The target is a DUF4439 domain-containing protein from Aeromicrobium, possibly just one domain of it. The site is a mostly helical stretch from Tyr21 to Asp40, together with Lys75.

Target sequence: MTSTETLQDWLALEHEAVWLYPVIGARYGALAERARRSYDDHGTVRDGLLTRLHQLKVEPVPPALSYDVGRVRTKGRAVAAARQLERDIAAVCLTLVGDSTDELRTYATRGLRRAALAELAWDGRPDAFPGLP

The binder is an antibody Fv, numbered sequentially along each chain.

Starting design: VH: DVQLQESGPSLVKPSQTLSLTCSVTGDSITSDYWSWIRKFPGNRLEYMGYVFSEELPFYNPSLKSRISITRDTSKNQYYLDLNSVTTEDTATYYCANHLLTYWGQGTLVTVSA VL: DIVLTQSPATLSVTPGNSVSLSCRASQSIENDLHWYQQKSHESPRLLIKAASTRVSGIPSRFSGSGSGTDFTLSINSVETEDFGMYFCQQDYTVPYTFGGGTKLEIK

All structures here are predicted, and the binding verdicts are computed from their interfaces, not measured. Each variant is built on and compared with the incumbent, the best design so far.

## Variant 1

Heavy-chain Ser31 grazes target Arg36 and Leu56 rests on target Pro22, while light-chain Asp91 and Tyr92 meet target Gly29 and Lys75. What follows from heavy-chain p.Ser31Gly/p.Leu56Thr with light-chain p.Asp91Leu/p.Tyr92Val?

Prediction: The variant is far less likely to bind, by the model. No reliable pose emerges, and the four mutations cannot be separated.

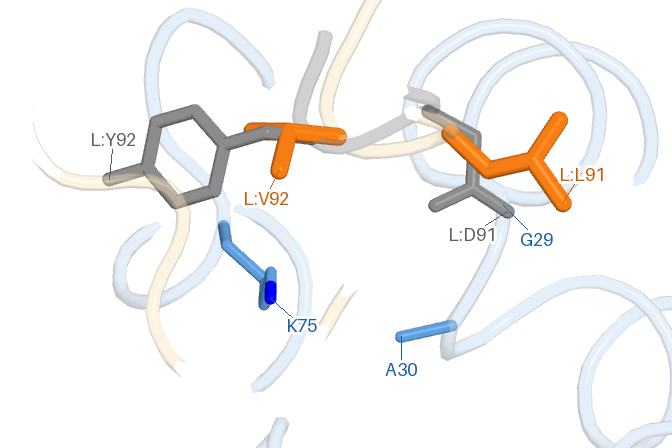
Light-chain p.Asp91Leu/p.Tyr92Val near target Gly29, Ala30 and Lys75, with old side chains gray, new ones orange and target residues blue. These views use one predicted model apiece and draw its polar contacts as dashes; a bond that most other predictions lack is treated as absent in the text.

## Variant 2

Heavy-chain Phe52 in CDR-H2 lies against target Pro22 and Tyr39, and heavy-chain Leu99 brushes target Gly29. How does heavy-chain p.Phe52Ile/p.Leu99Tyr fare?

Prediction: The model rates binding less likely and leaves the pose uncertain. Isoleucine may miss the flat contact a ring offers proline and tyrosine.

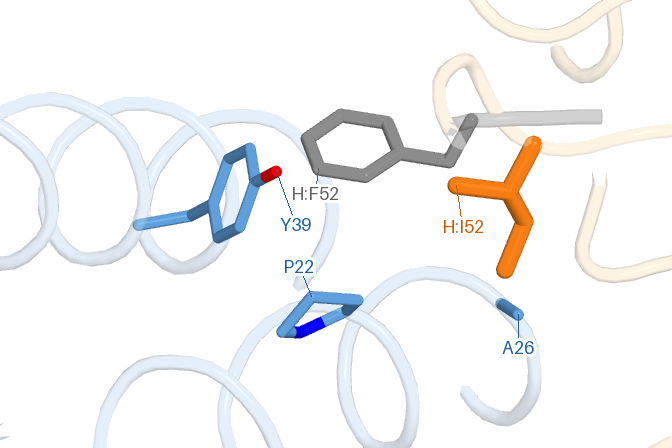
Heavy-chain p.Phe52Ile beside target Pro22, Ala26 and Tyr39.

## Variant 3

Heavy-chain Tyr33 covers target Gly25, heavy-chain Phe52 and Leu56 share target Pro22, and light-chain Thr93 contacts target Tyr28. What about heavy-chain p.Tyr33Leu/p.Phe52Asp/p.Leu56Ile with light-chain p.Thr93Val?

Prediction: Binding becomes far less likely, with no dependable modelled pose. Losing two rings and putting a charge against a nonpolar patch are plausible causes.

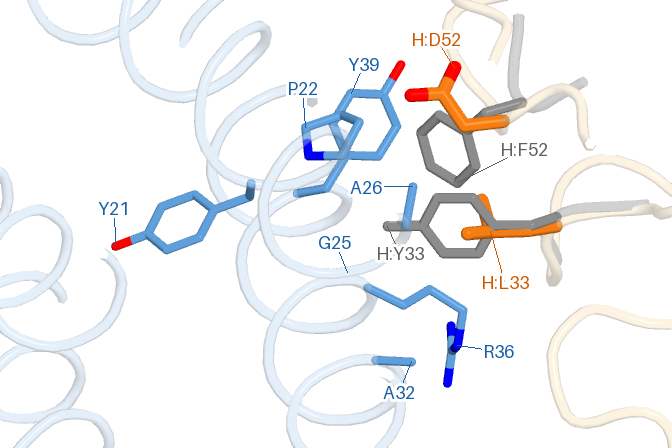
Heavy-chain p.Tyr33Leu/p.Phe52Asp overlaid on the incumbent's pose, near target Pro22, Gly25 and Tyr39.

## Variant 4

Heavy-chain Leu99 skims target Gly29, to which light-chain Asp91 makes a backbone-to-backbone hydrogen bond. What do heavy-chain p.Leu99Ile and light-chain p.Asp91Ser do?

Prediction: By the model, this pair is far less likely to bind, and its placement is unresolved. Serine could make the same backbone bond, so the contacts offer no clear explanation.

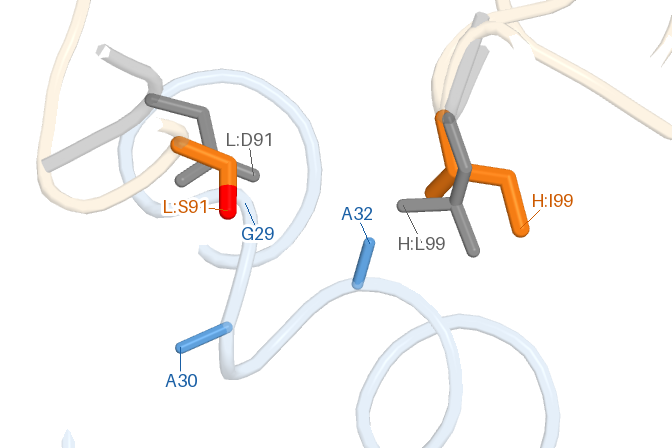
Light-chain p.Asp91Ser and heavy-chain p.Leu99Ile around target Gly29, Ala30 and Ala32.

## Variant 5

Heavy-chain His98 touches target Ala32. Light-chain Asp91 and Tyr92 meet target Gly29 and Lys75, while light-chain Tyr96 skims target Gly25 through Gly29. Where does heavy-chain p.His98Trp with light-chain p.Asp91Phe/p.Tyr92Trp/p.Tyr96Thr lead?

Prediction: The model finds binding far less likely and no convincing pose. Three enlarged side chains may crowd a surface that the binder already approaches closely.

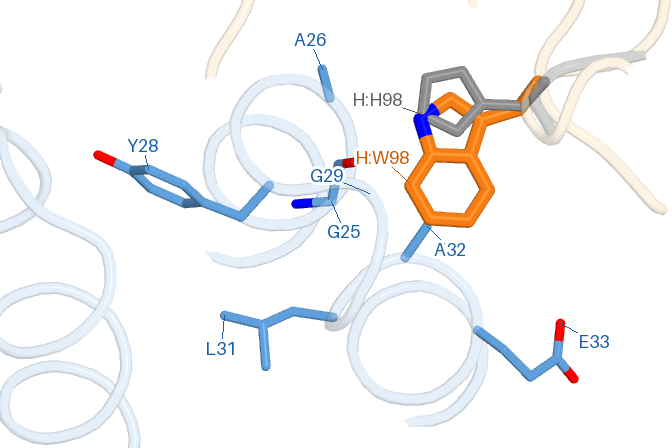
Heavy-chain p.His98Trp overlaid on the incumbent's pose, near target Gly25, Gly29 and Ala32.

## Variant 6

Heavy-chain Tyr33 sits on target Gly25, and light-chain Thr93 on target Tyr28. What happens with heavy-chain p.Tyr33Lys and light-chain p.Thr93Asn?

Prediction: This design is far less likely to bind, by the model, and lacks a trustworthy pose. Glycine leaves the helix backbone exposed, which a ring probably covers better than lysine or the earlier leucine.

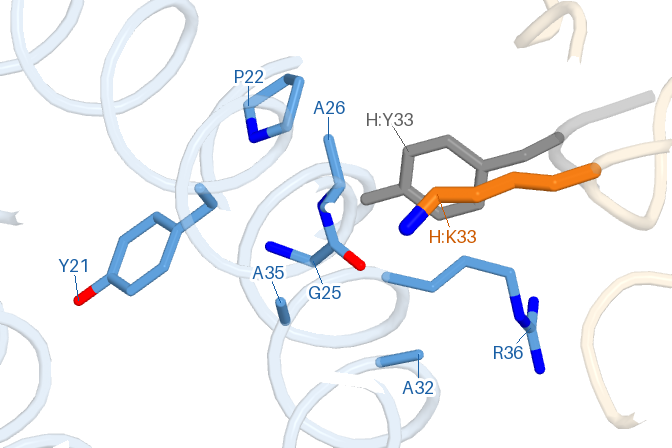
Heavy-chain p.Tyr33Lys near target Pro22, Gly25 and Ala26.

## Variant 7

Heavy-chain Leu99 only brushes target Gly29, while light-chain Asp91 packs and hydrogen-bonds there. How do heavy-chain p.Leu99Gln and light-chain p.Asp91Asn compare?

Prediction: The variant is more likely to bind, by the model, and becomes the incumbent. Heavy-chain Gln99 hydrogen-bonds to the target's Gly29 backbone, light-chain Asn91 keeps the old contacts, and heavy-chain Tyr33 gains a bond to the target's Pro22 backbone. Neutral amides may suit exposed backbone, though neither mutation is tested alone.

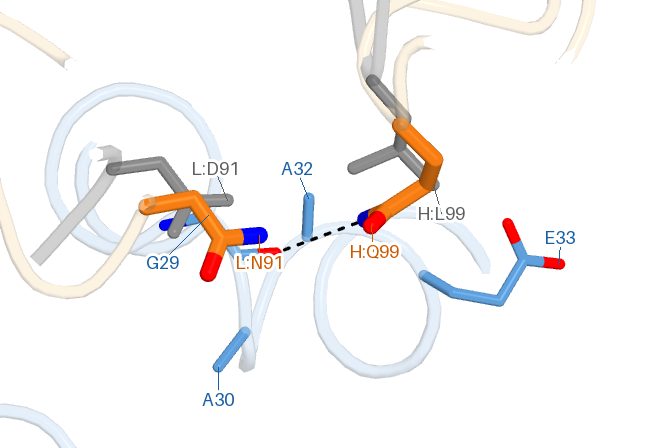
Light-chain p.Asp91Asn and heavy-chain p.Leu99Gln near target Gly29, Ala30 and Glu33.

## Variant 8

Light-chain Asp32 touches target Ala30 and forms a salt bridge with target Lys75. Light-chain Val94 packs on target Arg27, and their backbones hydrogen-bond. What is the effect of light-chain p.Asp32Ser/p.Val94Lys?

Prediction: Modelled binding is far less likely, and the pose is in doubt. Serine cannot form the salt bridge, and lysine may be repelled by the arginine.

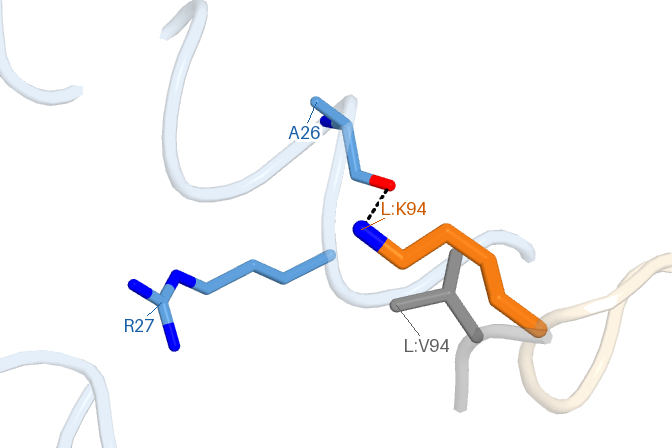
Light-chain p.Val94Lys beside target Ala26 and Arg27.

## Variant 9

Heavy-chain Thr30 has no lasting contact, Ser31 bonds through its backbone to target Arg36, and Tyr50 packs and hydrogen-bonds at target Ala26. Light-chain Thr93 touches target Tyr28. What comes of heavy-chain p.Thr30Ser/p.Ser31Asp/p.Tyr50Thr with light-chain p.Thr93Val?

Prediction: The model judges it far more likely to bind, so all four mutations carry forward. Heavy-chain Asp31 packs against and hydrogen-bonds to target Tyr39, despite the like charge of target Asp40 nearby, and light-chain Val93 stays on target Tyr28. Heavy-chain Ser30 and Thr50 make no steady contact, and light-chain Tyr96 loses bonds to the target's Ala26 and Gly29 backbone. The Tyr39 contact may outweigh these losses, but no mutation is isolated.

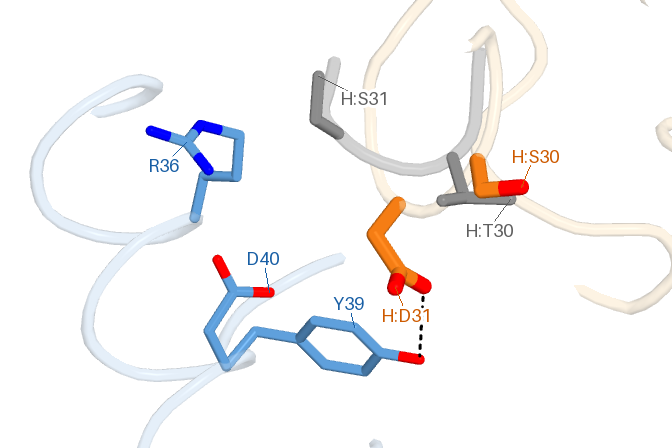
Heavy-chain p.Thr30Ser/p.Ser31Asp near target Arg36, Tyr39 and Asp40.

## Variant 10

Heavy-chain Asp31 holds target Tyr39, and heavy-chain Leu56 covers target Pro22 and Val23. Light-chain Asn91 and Tyr92 meet target Gly29 and Lys75. How does heavy-chain p.Asp31Tyr/p.Leu56Tyr with light-chain p.Asn91Ser/p.Tyr92Asn perform?

Prediction: It is less likely to bind, by the model. In a shifted pose, heavy-chain Tyr31 makes a backbone bond to target Arg36, heavy-chain Tyr56 reaches target Trp19, and light-chain Asn92 bonds to the target's Lys75 backbone. However, light-chain Ser91 leaves target Gly29, and heavy-chain Tyr33 and Phe52 lose their bond and packing, respectively, at target Pro22. The new contacts apparently fail to compensate.

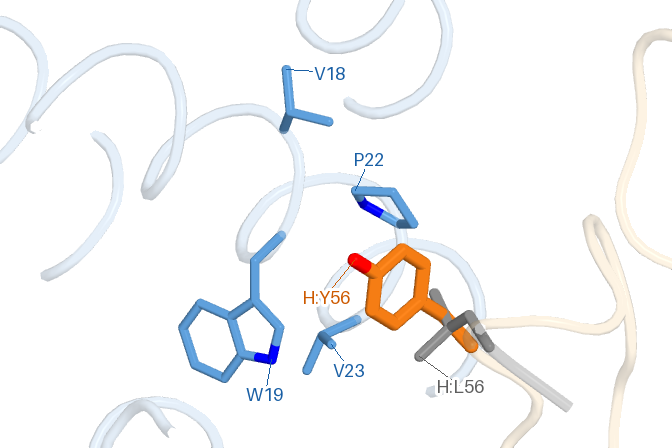
Heavy-chain p.Leu56Tyr near target Trp19, Pro22 and Val23.

## Variant 11

Heavy-chain Asp32 leans on target Arg36, while heavy-chain Pro57 has no regular target contact. What does heavy-chain p.Asp32Asn/p.Pro57Arg bring?

Prediction: Binding is more likely, by the model, making this the new incumbent. Heavy-chain Asn32 still leans on target Arg36, and heavy-chain Arg57 makes no steady contact, so the gain has no visible explanation.

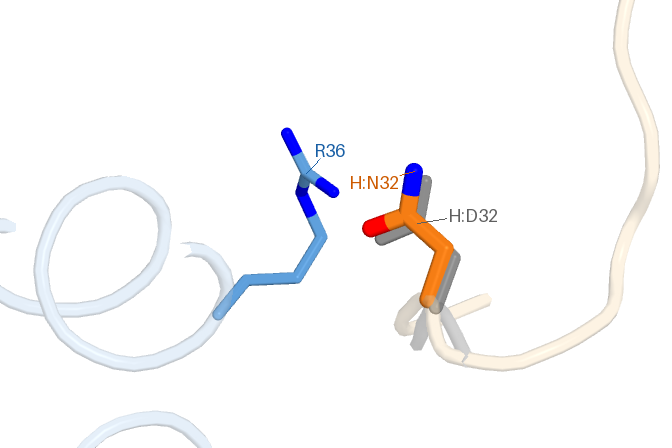
Heavy-chain p.Asp32Asn beside target Arg36.

## Variant 12

Heavy-chain Asn32 rests on target Arg36, and light-chain Val94 on target Arg27. What results from heavy-chain p.Asn32Gly with light-chain p.Val94Lys?

Prediction: The model makes binding far less likely and settles on no firm pose. Glycine has no side chain to pack, and lysine again risks repulsion.

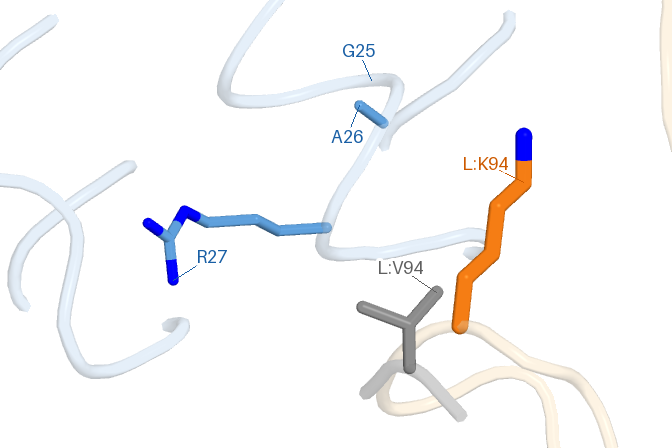
Light-chain p.Val94Lys near target Gly25, Ala26 and Arg27.

## Variant 13

Heavy-chain Phe52 spans target Pro22 and Tyr39, while heavy-chain Gln99 now only grazes target Ala32 and Glu33. How does heavy-chain p.Phe52Ile/p.Gln99Arg turn out?

Prediction: The variant is far less likely to bind, by the model. Heavy-chain Arg99 gains a salt bridge with target Glu33, but heavy-chain Ile52 packs on target Ala26 instead, and heavy-chain Asp31 loses target Tyr39. Giving up the Pro22 and Tyr39 contacts probably costs more than the bridge returns.

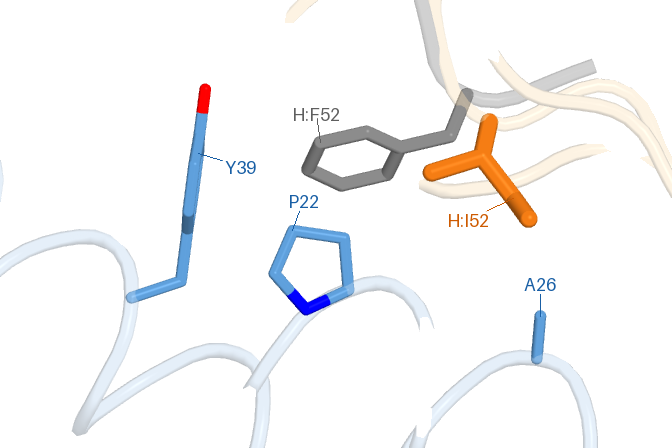
Heavy-chain p.Phe52Ile among target Pro22, Ala26 and Tyr39.

## Variant 14

Heavy-chain Phe52 contacts target Pro22 and Tyr39, and light-chain Asn91, Val93 and Val94 meet target Gly29, Tyr28 and Arg27. What about heavy-chain p.Phe52Tyr with light-chain p.Asn91Phe/p.Val93Leu/p.Val94Lys?

Prediction: Binding is far less likely in the model, with no secure pose. Every side chain grows, so crowding may add to repulsion from target Arg27.

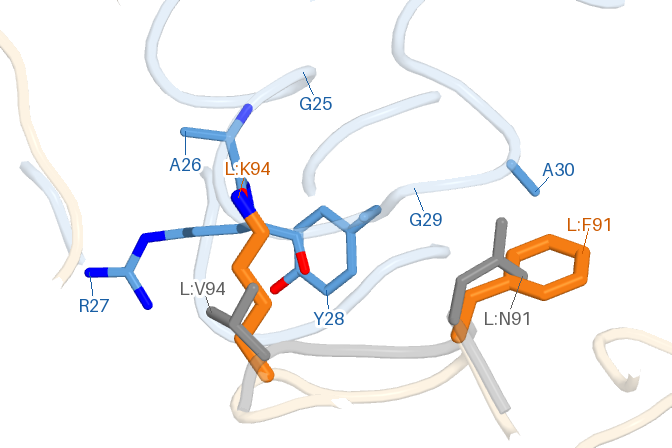
Light-chain p.Asn91Phe/p.Val94Lys overlaid on the incumbent's pose, near target Arg27, Tyr28 and Gly29.

## What the target wants

Variant 11 is the best overall, with a confidently predicted interface, and is far more likely than the start to bind, by the model.

Final design: VH: DVQLQESGPSLVKPSQTLSLTCSVTGDSISDNYWSWIRKFPGNRLEYMGTVFSEELRFYNPSLKSRISITRDTSKNQYYLDLNSVTTEDTATYYCANHQLTYWGQGTLVTVSA VL: DIVLTQSPATLSVTPGNSVSLSCRASQSIENDLHWYQQKSHESPRLLIKAASTRVSGIPSRFSGSGSGTDFTLSINSVETEDFGMYFCQQNYVVPYTFGGGTKLEIK

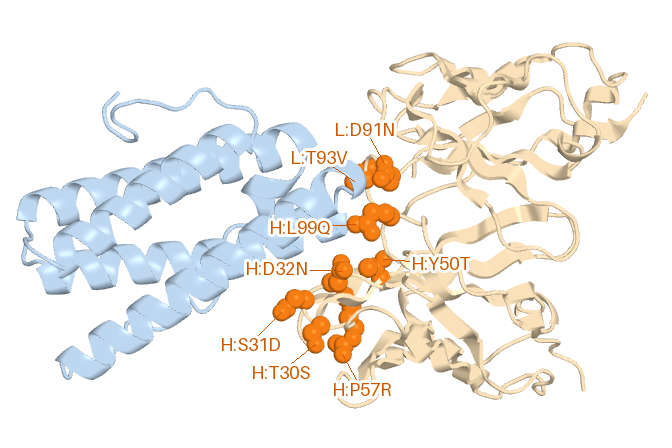
The final complex, with the target pale blue, the binder pale orange and side chains that differ from the start as orange spheres.

In the heavy chain, the predictions favor rings, Tyr33 and Phe52, and nonpolar Leu56 around target Pro22. They also favor Asp31 hydrogen-bonding to target Tyr39, Asn32 against target Arg36, His98 bonding to the target's Gly25 backbone, and neutral Gln99.

In the light chain, they favor acidic Glu30 and Asp32, with aromatic Tyr92, at target Lys75. Compact Val93 and Val94 fit target Tyr28 and Arg27, while Asn91 and Tyr96 hydrogen-bond to the target's Gly29 backbone.

The predictions argue against replacing heavy-chain Tyr33 or Phe52, placing lysine beside target Arg27, or putting leucine, phenylalanine or serine at light-chain 91. Because every variant combines mutations, these single-position preferences remain inferences.